Side-chain edits to a nanobody designed against a bacterial aspartate transaminase

Target, a bacterial aspartate transaminase (possibly a single domain): MPEGAFYVYPNIAGLLGQTSPNGKTIETDDDFVSYLLESQGVATVQGSAFGLSPHFRISYATGTDVLEDAMERITKACAALS

Starting binder, a 117-residue nanobody: EVQLVESGGGLVQPGGSLRLSCAASGGDLTKYGMGWFRQAPGKEREFVAAILKGGAMTAYADSVKGRFTISADNSKNTAYLQMNSLKPEDTAVYYCAKLSTSRGGDWGQGTLVTVSS

Here is the predicted structure of the unmutated complex.
């Protein structure tokens, strides 16, 4: 059993090509991870770092509170893409 | 105010399949994410799957990846969770939630899934 680290790997293929409010186009999972950090303060790991582009990785501990907060922020960031 | 109604739970044998539905009213699914969570007796609630931005982004817990598929019919404002290859450890009450406000009781009543031989 893991001691408290769990991972979720969202697939962002459907977001590629969309543009952030400051005019930057999301072309890679690296771009999306940077956008999340800049817009919502959520630190995640780009899929290119573990060979699974176009995904990113969210880590969380036992219990879902941190994941729920992260997903809420990610939802807001995604809603702002055009 | 968005209201969420889960349905599709039931008793199924290991290896079987079920499809859960989460119908939303009073909101627009494409503007917020929908997630499925589950809670087995005596355990903490855990994340199962999420769908955001009308299907442009999906995510799964490792325990269900490859077996469960989340989807949405945006014209019906409904999210679905197709559960295949069910195992006894999938037994739980399944809840759908609006991801932008998933804290503080924004959850439905839940639908029970029992996987037992």
């Amino acid at each position: 059993m893991p001691e408290g680290a769990f991972y979720v790997y969202p697939n962002i293929a459907g977001l590629l090509g969309q543009t952030s409010p400051n005019g930057k186009t999301i072309e890679t999972d690296d771009d999306f991870v940077s956008y999340l950090l800049e817009s919502q303060g959520v630190a995640t790991v780009q899929g290119s770092a573990f060979g699974l582009s176009p995904h990113f990785r969210i880590s969380y501990a036992t219990g879902t509170d941190v994941l729920e907060d992260a997903m809420e922020r990610i939802t807001k960031a995604c809603a702002a893409l055009s | 105010e968005v209201q969420l109604v889960e349905s599709g739970g039931g008793l199924v044998q290991p290896g079987g399949s079920l499809r859960l539905s989460c119908a939303a009213s009073g909101g627009d699914l494409t503007k917020y994410g929908m997630g499925w969570f589950r809670q087995a007796p005596g355990k903490e609630r855990e994340f199962v799957a999420a769908i955001l931005k009308g299907g442009a982004m999906t995510a799964y817990a490792d325990s269900v990846k490859g077996r469960f598929t989340i989807s949405a019919d945006n014209s019906k404002n409904t999210a679905y969770l197709q559960m295949n290859s069910l195992k006894p450890e999938d037994t739980a009450v399944y809840y759908c939630a609006k991801l932008s406000t998933s804290r503080g009781g924004d959850w439905g009543q839940g639908t029970l899934v029992t996987v037992s031989s």

The site comprised a helical stretch of the target from Leu67 to Ala79 and a segment from Val8 to Gln18, with nearby loop residues. The binder's CDR2 loop lay against both, while its framework residues Phe37, Glu44, Phe47 and Trp107 met the target around Val8, Gly63, Thr64, Leu67 and Glu68. Residues are numbered sequentially along each chain, not by an antibody scheme.

All structures and outcomes came from computational prediction, not from an assay. Each round edited the binder's best design so far, called the template.

Round 1. Changing Met57 to Ser and Arg103 to Lys was predicted to reduce binding. The variant could not be placed confidently on the target. Met57, in CDR2, had rested among the target's Pro10, Ile12, Leu15, Phe56 and Ile74, whereas Arg103, in CDR3, had no consistent contact. A short, polar serine would fill that hydrophobic patch poorly, although the two edits were not separated.

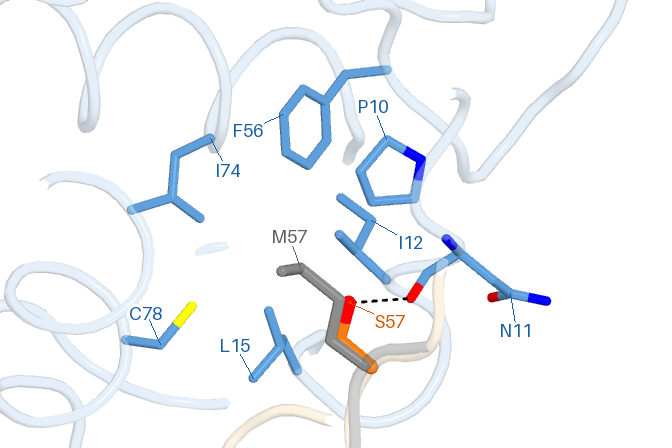
Met57 to Ser near target Pro10, Ile12, Leu15, Phe56 and Ile74, with the old side chain gray, the new one orange and target residues blue. Throughout, dashed lines are the polar contacts of just the one model drawn; a bond that most other predictions lack is treated as absent in the text.

Round 2. The paired edits Leu52 to Ala and Lys53 to Ile greatly reduced predicted affinity. No reliable complex emerged. In CDR2, Leu52 had lain against the target's Ile74 and Thr75, and Lys53 had touched Cys78 and hydrogen-bonded to Gln18 and the backbone of Cys78 and Leu81. Alanine offers less packing surface and isoleucine has no side-chain donor, so either could have been responsible.

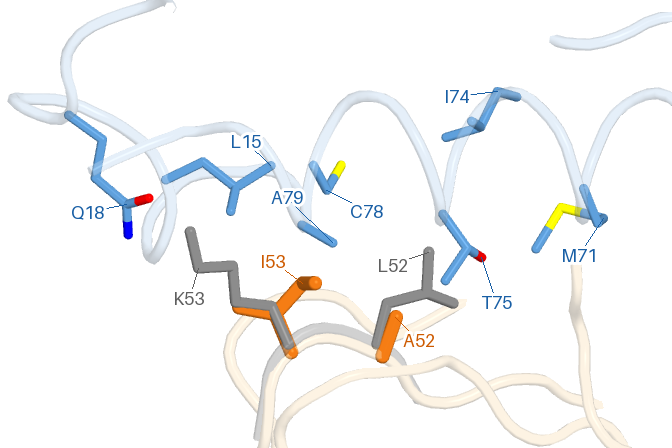
Leu52 to Ala and Lys53 to Ile, near target Gln18, Ile74, Thr75 and Cys78.

Round 3. What Leu52 to Glu did to modelled binding was reduce it sharply. The binding orientation became uncertain. Placing a carboxylate against the target's Ile74 and Thr75 probably meant stripping it of water without supplying a positive partner.

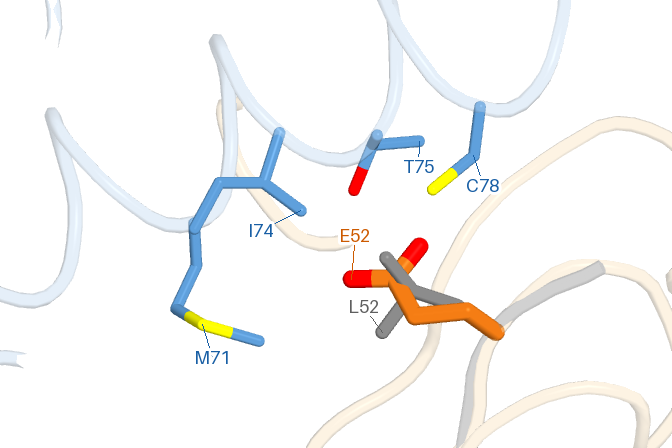
Leu52 to Glu, laid onto the template's pose, near target Met71, Ile74, Thr75 and Cys78.

Round 4. One would expect the Lys53 to Arg variant to bind far more weakly than the template. No dependable pose was found, although the positive charge was preserved. Lysine's compact amine may have suited the backbone oxygens of the target's Cys78 and Leu81, at the end of the helix, in a way that arginine's broad, flat group could not.

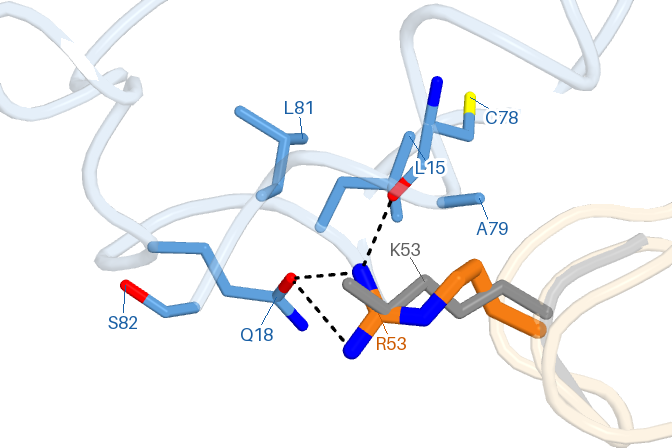
Lys53 to Arg near target Gln18, Cys78 and Leu81.

Round 5. According to the model, Ala56 to Val likely diminished binding by a wide margin. The variant lacked a well-defined position on the target. Ala56, in CDR2, had sat against the target's Gly14 and Leu15, with a backbone-to-backbone hydrogen bond to Gly14. So close an approach may have left little room for a branched side chain.

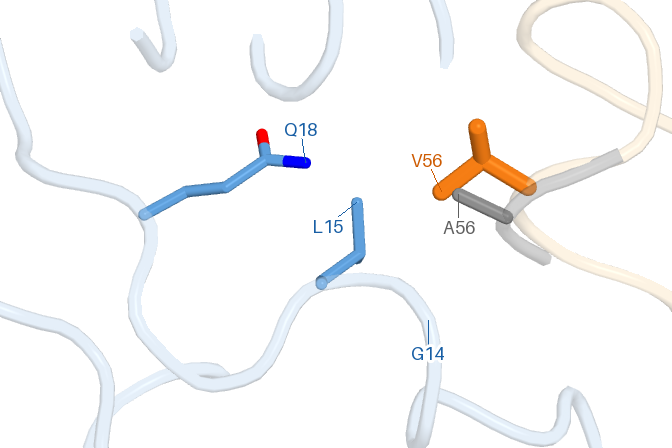
Ala56 to Val near target Gly14, Leu15 and Gln18.

Round 6. Against the template, Lys53 to Tyr with Ser102 to Arg likely lost heavily on binding. The model settled on no trustworthy arrangement. Ser102, in CDR3, had only grazed the target's Glu68, whereas Lys53 had made several hydrogen bonds that a rigid aromatic side chain would struggle to reproduce. Round 4 cast suspicion on position 53, but Arg102 was not tested alone.

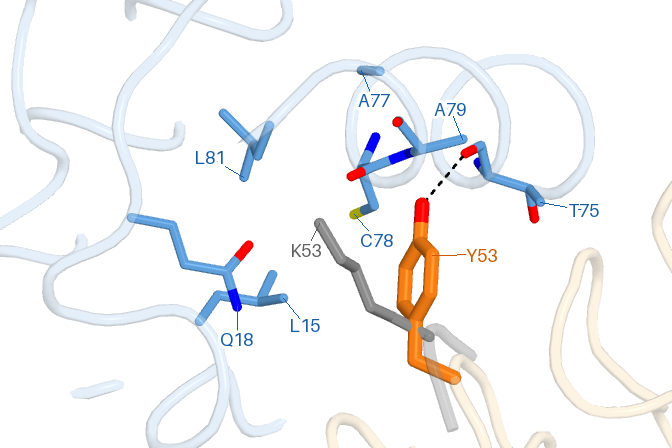
Lys53 to Tyr near target Leu15, Gln18, Cys78 and Leu81.

Round 7. Giving the binder Gly33 to Asn led to a large predicted loss of binding. Gly33, in CDR1, had made only marginal contact with the target's Thr75, and the variant's placement was unresolved. Crowding or altered loop geometry was possible, but the contacts did not reveal a cause.

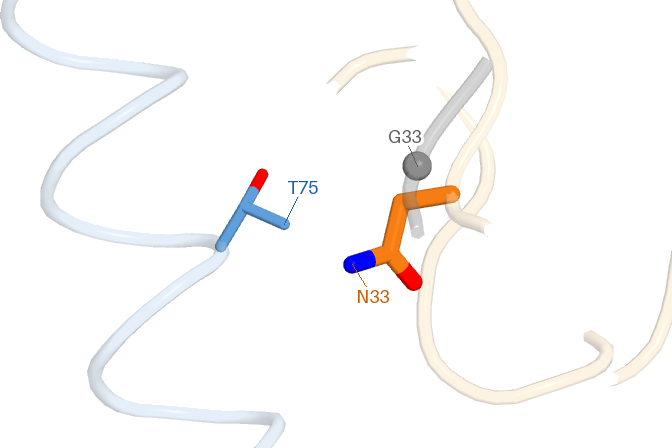
Gly33 to Asn near target Thr75.

Round 8. The Ser102 to Ile edit greatly enhanced predicted affinity. Where serine had brushed the target's Glu68, isoleucine packed against it, and its backbone hydrogen-bonded to the target's Glu72. The binder's Arg103 also reached Glu68 and Asp69, and its Phe47 reached Met71, although Lys53 lost its bond to Gln18. Glutamate's methylene groups offer a nonpolar surface, and covering them may have seated CDR3 against the helix. This variant became the template.

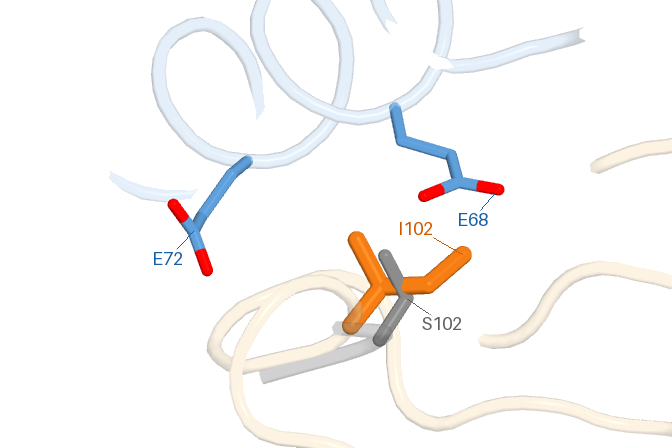
Ser102 to Ile near target Glu68 and Glu72.

Round 9. The effect of Met57 to Ser, now made alone, was to lower modelled binding substantially. Serine hydrogen-bonded to the backbone of the target's Asn11 and still touched Leu15, but gave up methionine's contacts with Pro10, Ile12, Phe32, Phe56 and Ile74. The binder's Phe37, Leu52 and Arg103 each lost a contact too. A new hydrogen bond apparently could not compensate for vacating the hydrophobic patch.

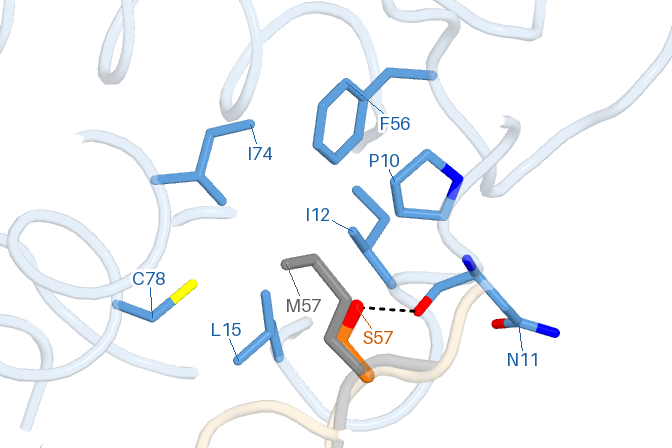
Met57 to Ser near target Pro10, Asn11, Ile12, Leu15, Phe56 and Ile74.

Round 10. One would expect the Thr58 to Ile variant to bind about as tightly as the template. This CDR2 position met the target's Asn11 through a backbone-to-backbone hydrogen bond, which persisted, so threonine's hydroxyl seemed dispensable. The binder's Leu99 gained contact with the target's Thr75, while Ile102 lost its bond to Glu72. The template kept Thr58.

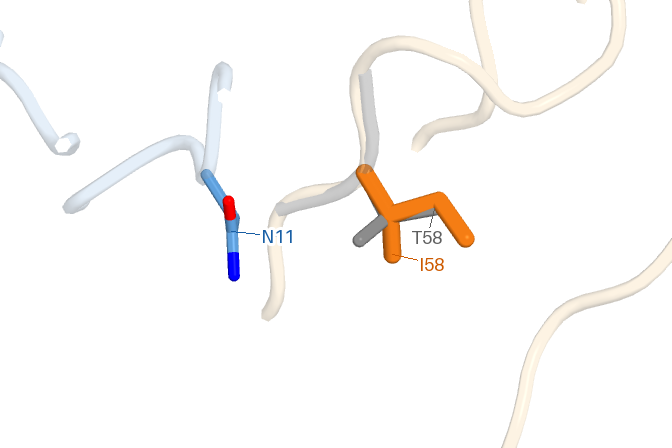
Thr58 to Ile near target Asn11.

Round 11. The model indicated that Thr101 to Ile likely diminished binding. Either residue at this CDR3 position only skimmed the target's Glu72, so the added hydrophobic surface found little to cover. The binder's Leu52, Lys53 and Ile102 gained contacts, while its framework residues Phe37 and Phe47 parted from the target's Thr64 and Met71, respectively. These mixed changes did not clearly explain the loss.

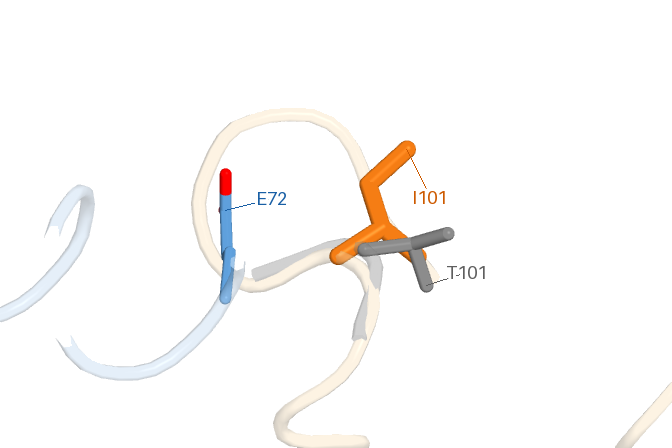
Thr101 to Ile near target Glu72.

Round 12. Relative to the template, Tyr32 to Ile with Ala59 to Ser likely lost a great deal of binding. In CDR1, tyrosine's faint contact with the target's Thr75 disappeared; in CDR2, serine lay against the target's Pro10 as alanine had. Despite gains elsewhere, the binder's Phe37 left Thr64 and Glu68, and Leu52 left Ile74. The binder may have shifted on the site, but neither edit could be singled out.

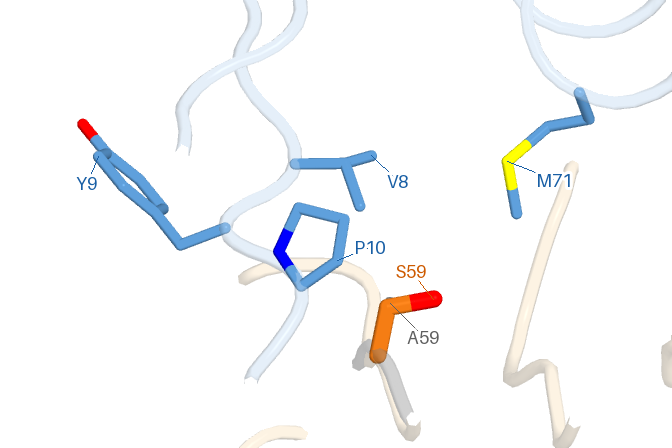
Ala59 to Ser near target Val8, Tyr9, Pro10 and Met71.

Round 13. When the binder took on Thr58 to Tyr, the predicted result was an improvement in binding. Tyrosine kept the backbone bond to the target's Asn11 and added both packing and another hydrogen bond to that residue. Its ring and hydroxyl plausibly supplied reach and polarity that isoleucine had lacked. The gain came despite the loss of packing between the binder's Lys53 and Cys78, and of Ile102's bond to Glu72. Tyr58 joined Ile102 in the template.

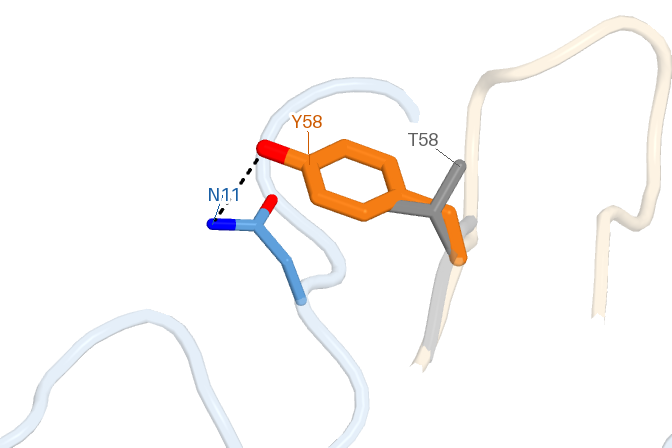
Thr58 to Tyr near target Asn11.

Round 14. Together, Lys31 to Tyr and Leu52 to Val enhanced predicted affinity. In CDR1, lysine had scarcely reached the target's Thr75 and Ala79, whereas tyrosine rested on Ala79. Valine kept leucine's contact with Thr75 and exchanged Ile74 for Cys78. The binder's Lys53 regained Gln18 and its packing on Cys78 but left Leu15, and Leu99 reached Thr75. Both new side chains appeared suited to this largely nonpolar helix face, though their contributions were not separable. Both were carried forward.

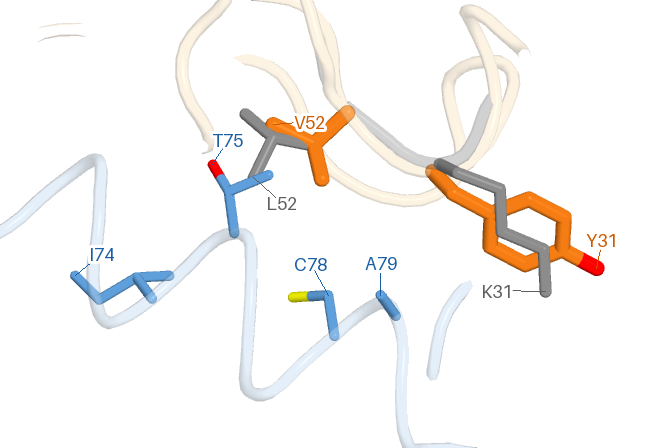
Lys31 to Tyr and Leu52 to Val near target Ile74, Thr75, Cys78 and Ala79.

Round 15. What Gly104 to Met did to computed binding was weaken it. Neither residue at this CDR3 position engaged the target consistently, and the only new contact was a backbone hydrogen bond from the binder's Arg45 to the target's Thr64. The contacts did not account for the loss; the loop may have needed glycine's flexibility. The template was unchanged.

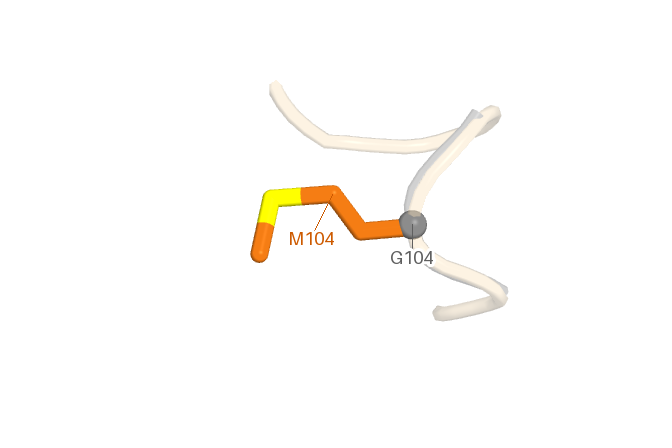
Gly104 to Met, with no target residue close enough to be drawn.

Round 16. One would expect Ala56 to Val, applied to the current template, to make binding much weaker. Valine retained alanine's backbone bond to the target's Gly14 and its contacts with Gly14 and Leu15. However, the binder's Lys53 no longer packed against Cys78, nor Met57 against Leu15. Taken with round 5, this suggested that extra bulk disturbed the neighboring CDR2 residues.

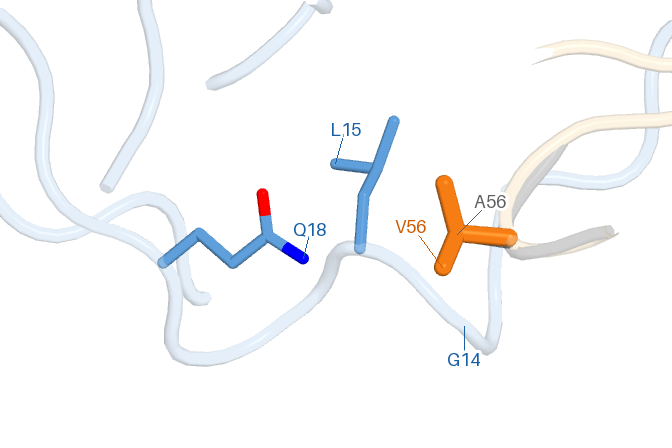
Ala56 to Val near target Gly14, Leu15 and Gln18.

Round 17. By the model's account, Met57 to Thr with Ser100 to Arg likely diminished binding severely. No convincing complex was obtained. Ser100, in CDR3, had lain just within reach of the target's Glu72, Thr75 and Lys76. Threonine, like serine, was probably too short and polar for methionine's hydrophobic patch, although a bulky arginine near Lys76 could also have contributed.

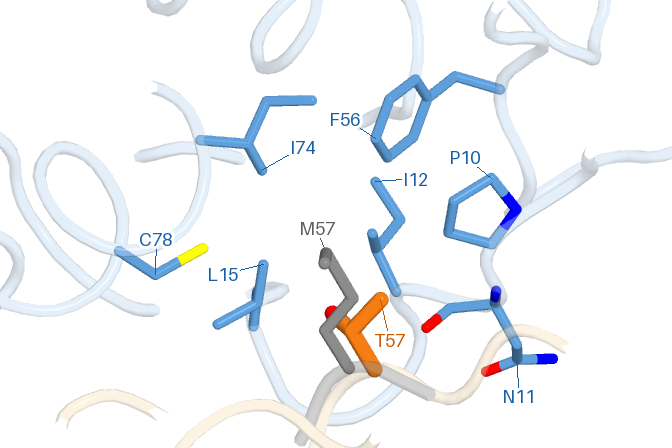
Met57 to Thr, laid onto the template's pose, near target Pro10, Ile12, Leu15, Phe56 and Ile74.

The best design overall was the template from round 14, carrying Tyr31, Val52, Tyr58 and Ile102. It was predicted to bind far better than the starting design, with a confidently modelled interface.

Final binder: EVQLVESGGGLVQPGGSLRLSCAASGGDLTYYGMGWFRQAPGKEREFVAAIVKGGAMYAYADSVKGRFTISADNSKNTAYLQMNSLKPEDTAVYYCAKLSTIRGGDWGQGTLVTVSS

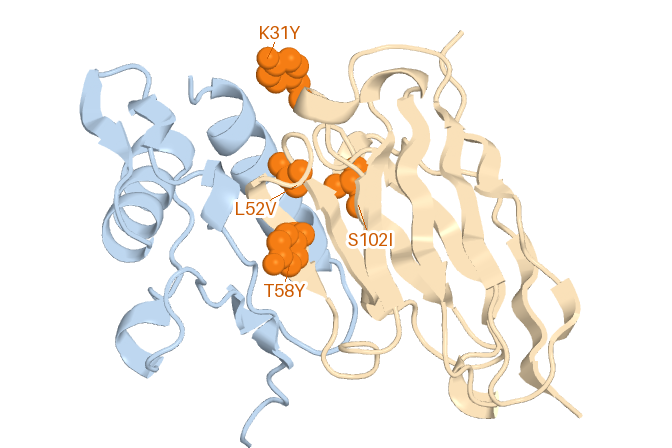
The final complex, with the target pale blue, the binder pale orange and side chains that differ from the start as orange spheres.

The predictions favored a binder anchored through CDR2. They preferred a long hydrophobic methionine at 57 for the patch around the target's Ile12, Leu15, Phe56 and Ile74, lysine at 53 for the backbone of Cys78 and Leu81, and a small alanine at 56 beside Gly14. Position 52 suited an aliphatic residue, valine or leucine, against Thr75. At 58, tyrosine added side-chain contacts to the backbone bond with Asn11, and tyrosine at 31 covered Ala79, though it was tested only with Val52.

At the acidic end of the target's helix, the predictions favored isoleucine at binder position 102 against Glu68. In the final model, the binder's Arg45 and Arg103 formed salt bridges with Glu68 and Asp69, respectively, although Arg103 also lay near the like-charged Arg73. Framework residues Phe37, Phe47 and Trp107 provided aromatic packing.

The predictions disfavored short polar residues at binder position 57, negative charge at 52, branching at 56 and replacement of Lys53, even by arginine. They also went against the larger side chains tried at Gly33, Thr101 and Gly104, where added bulk made no firm new contact with the target.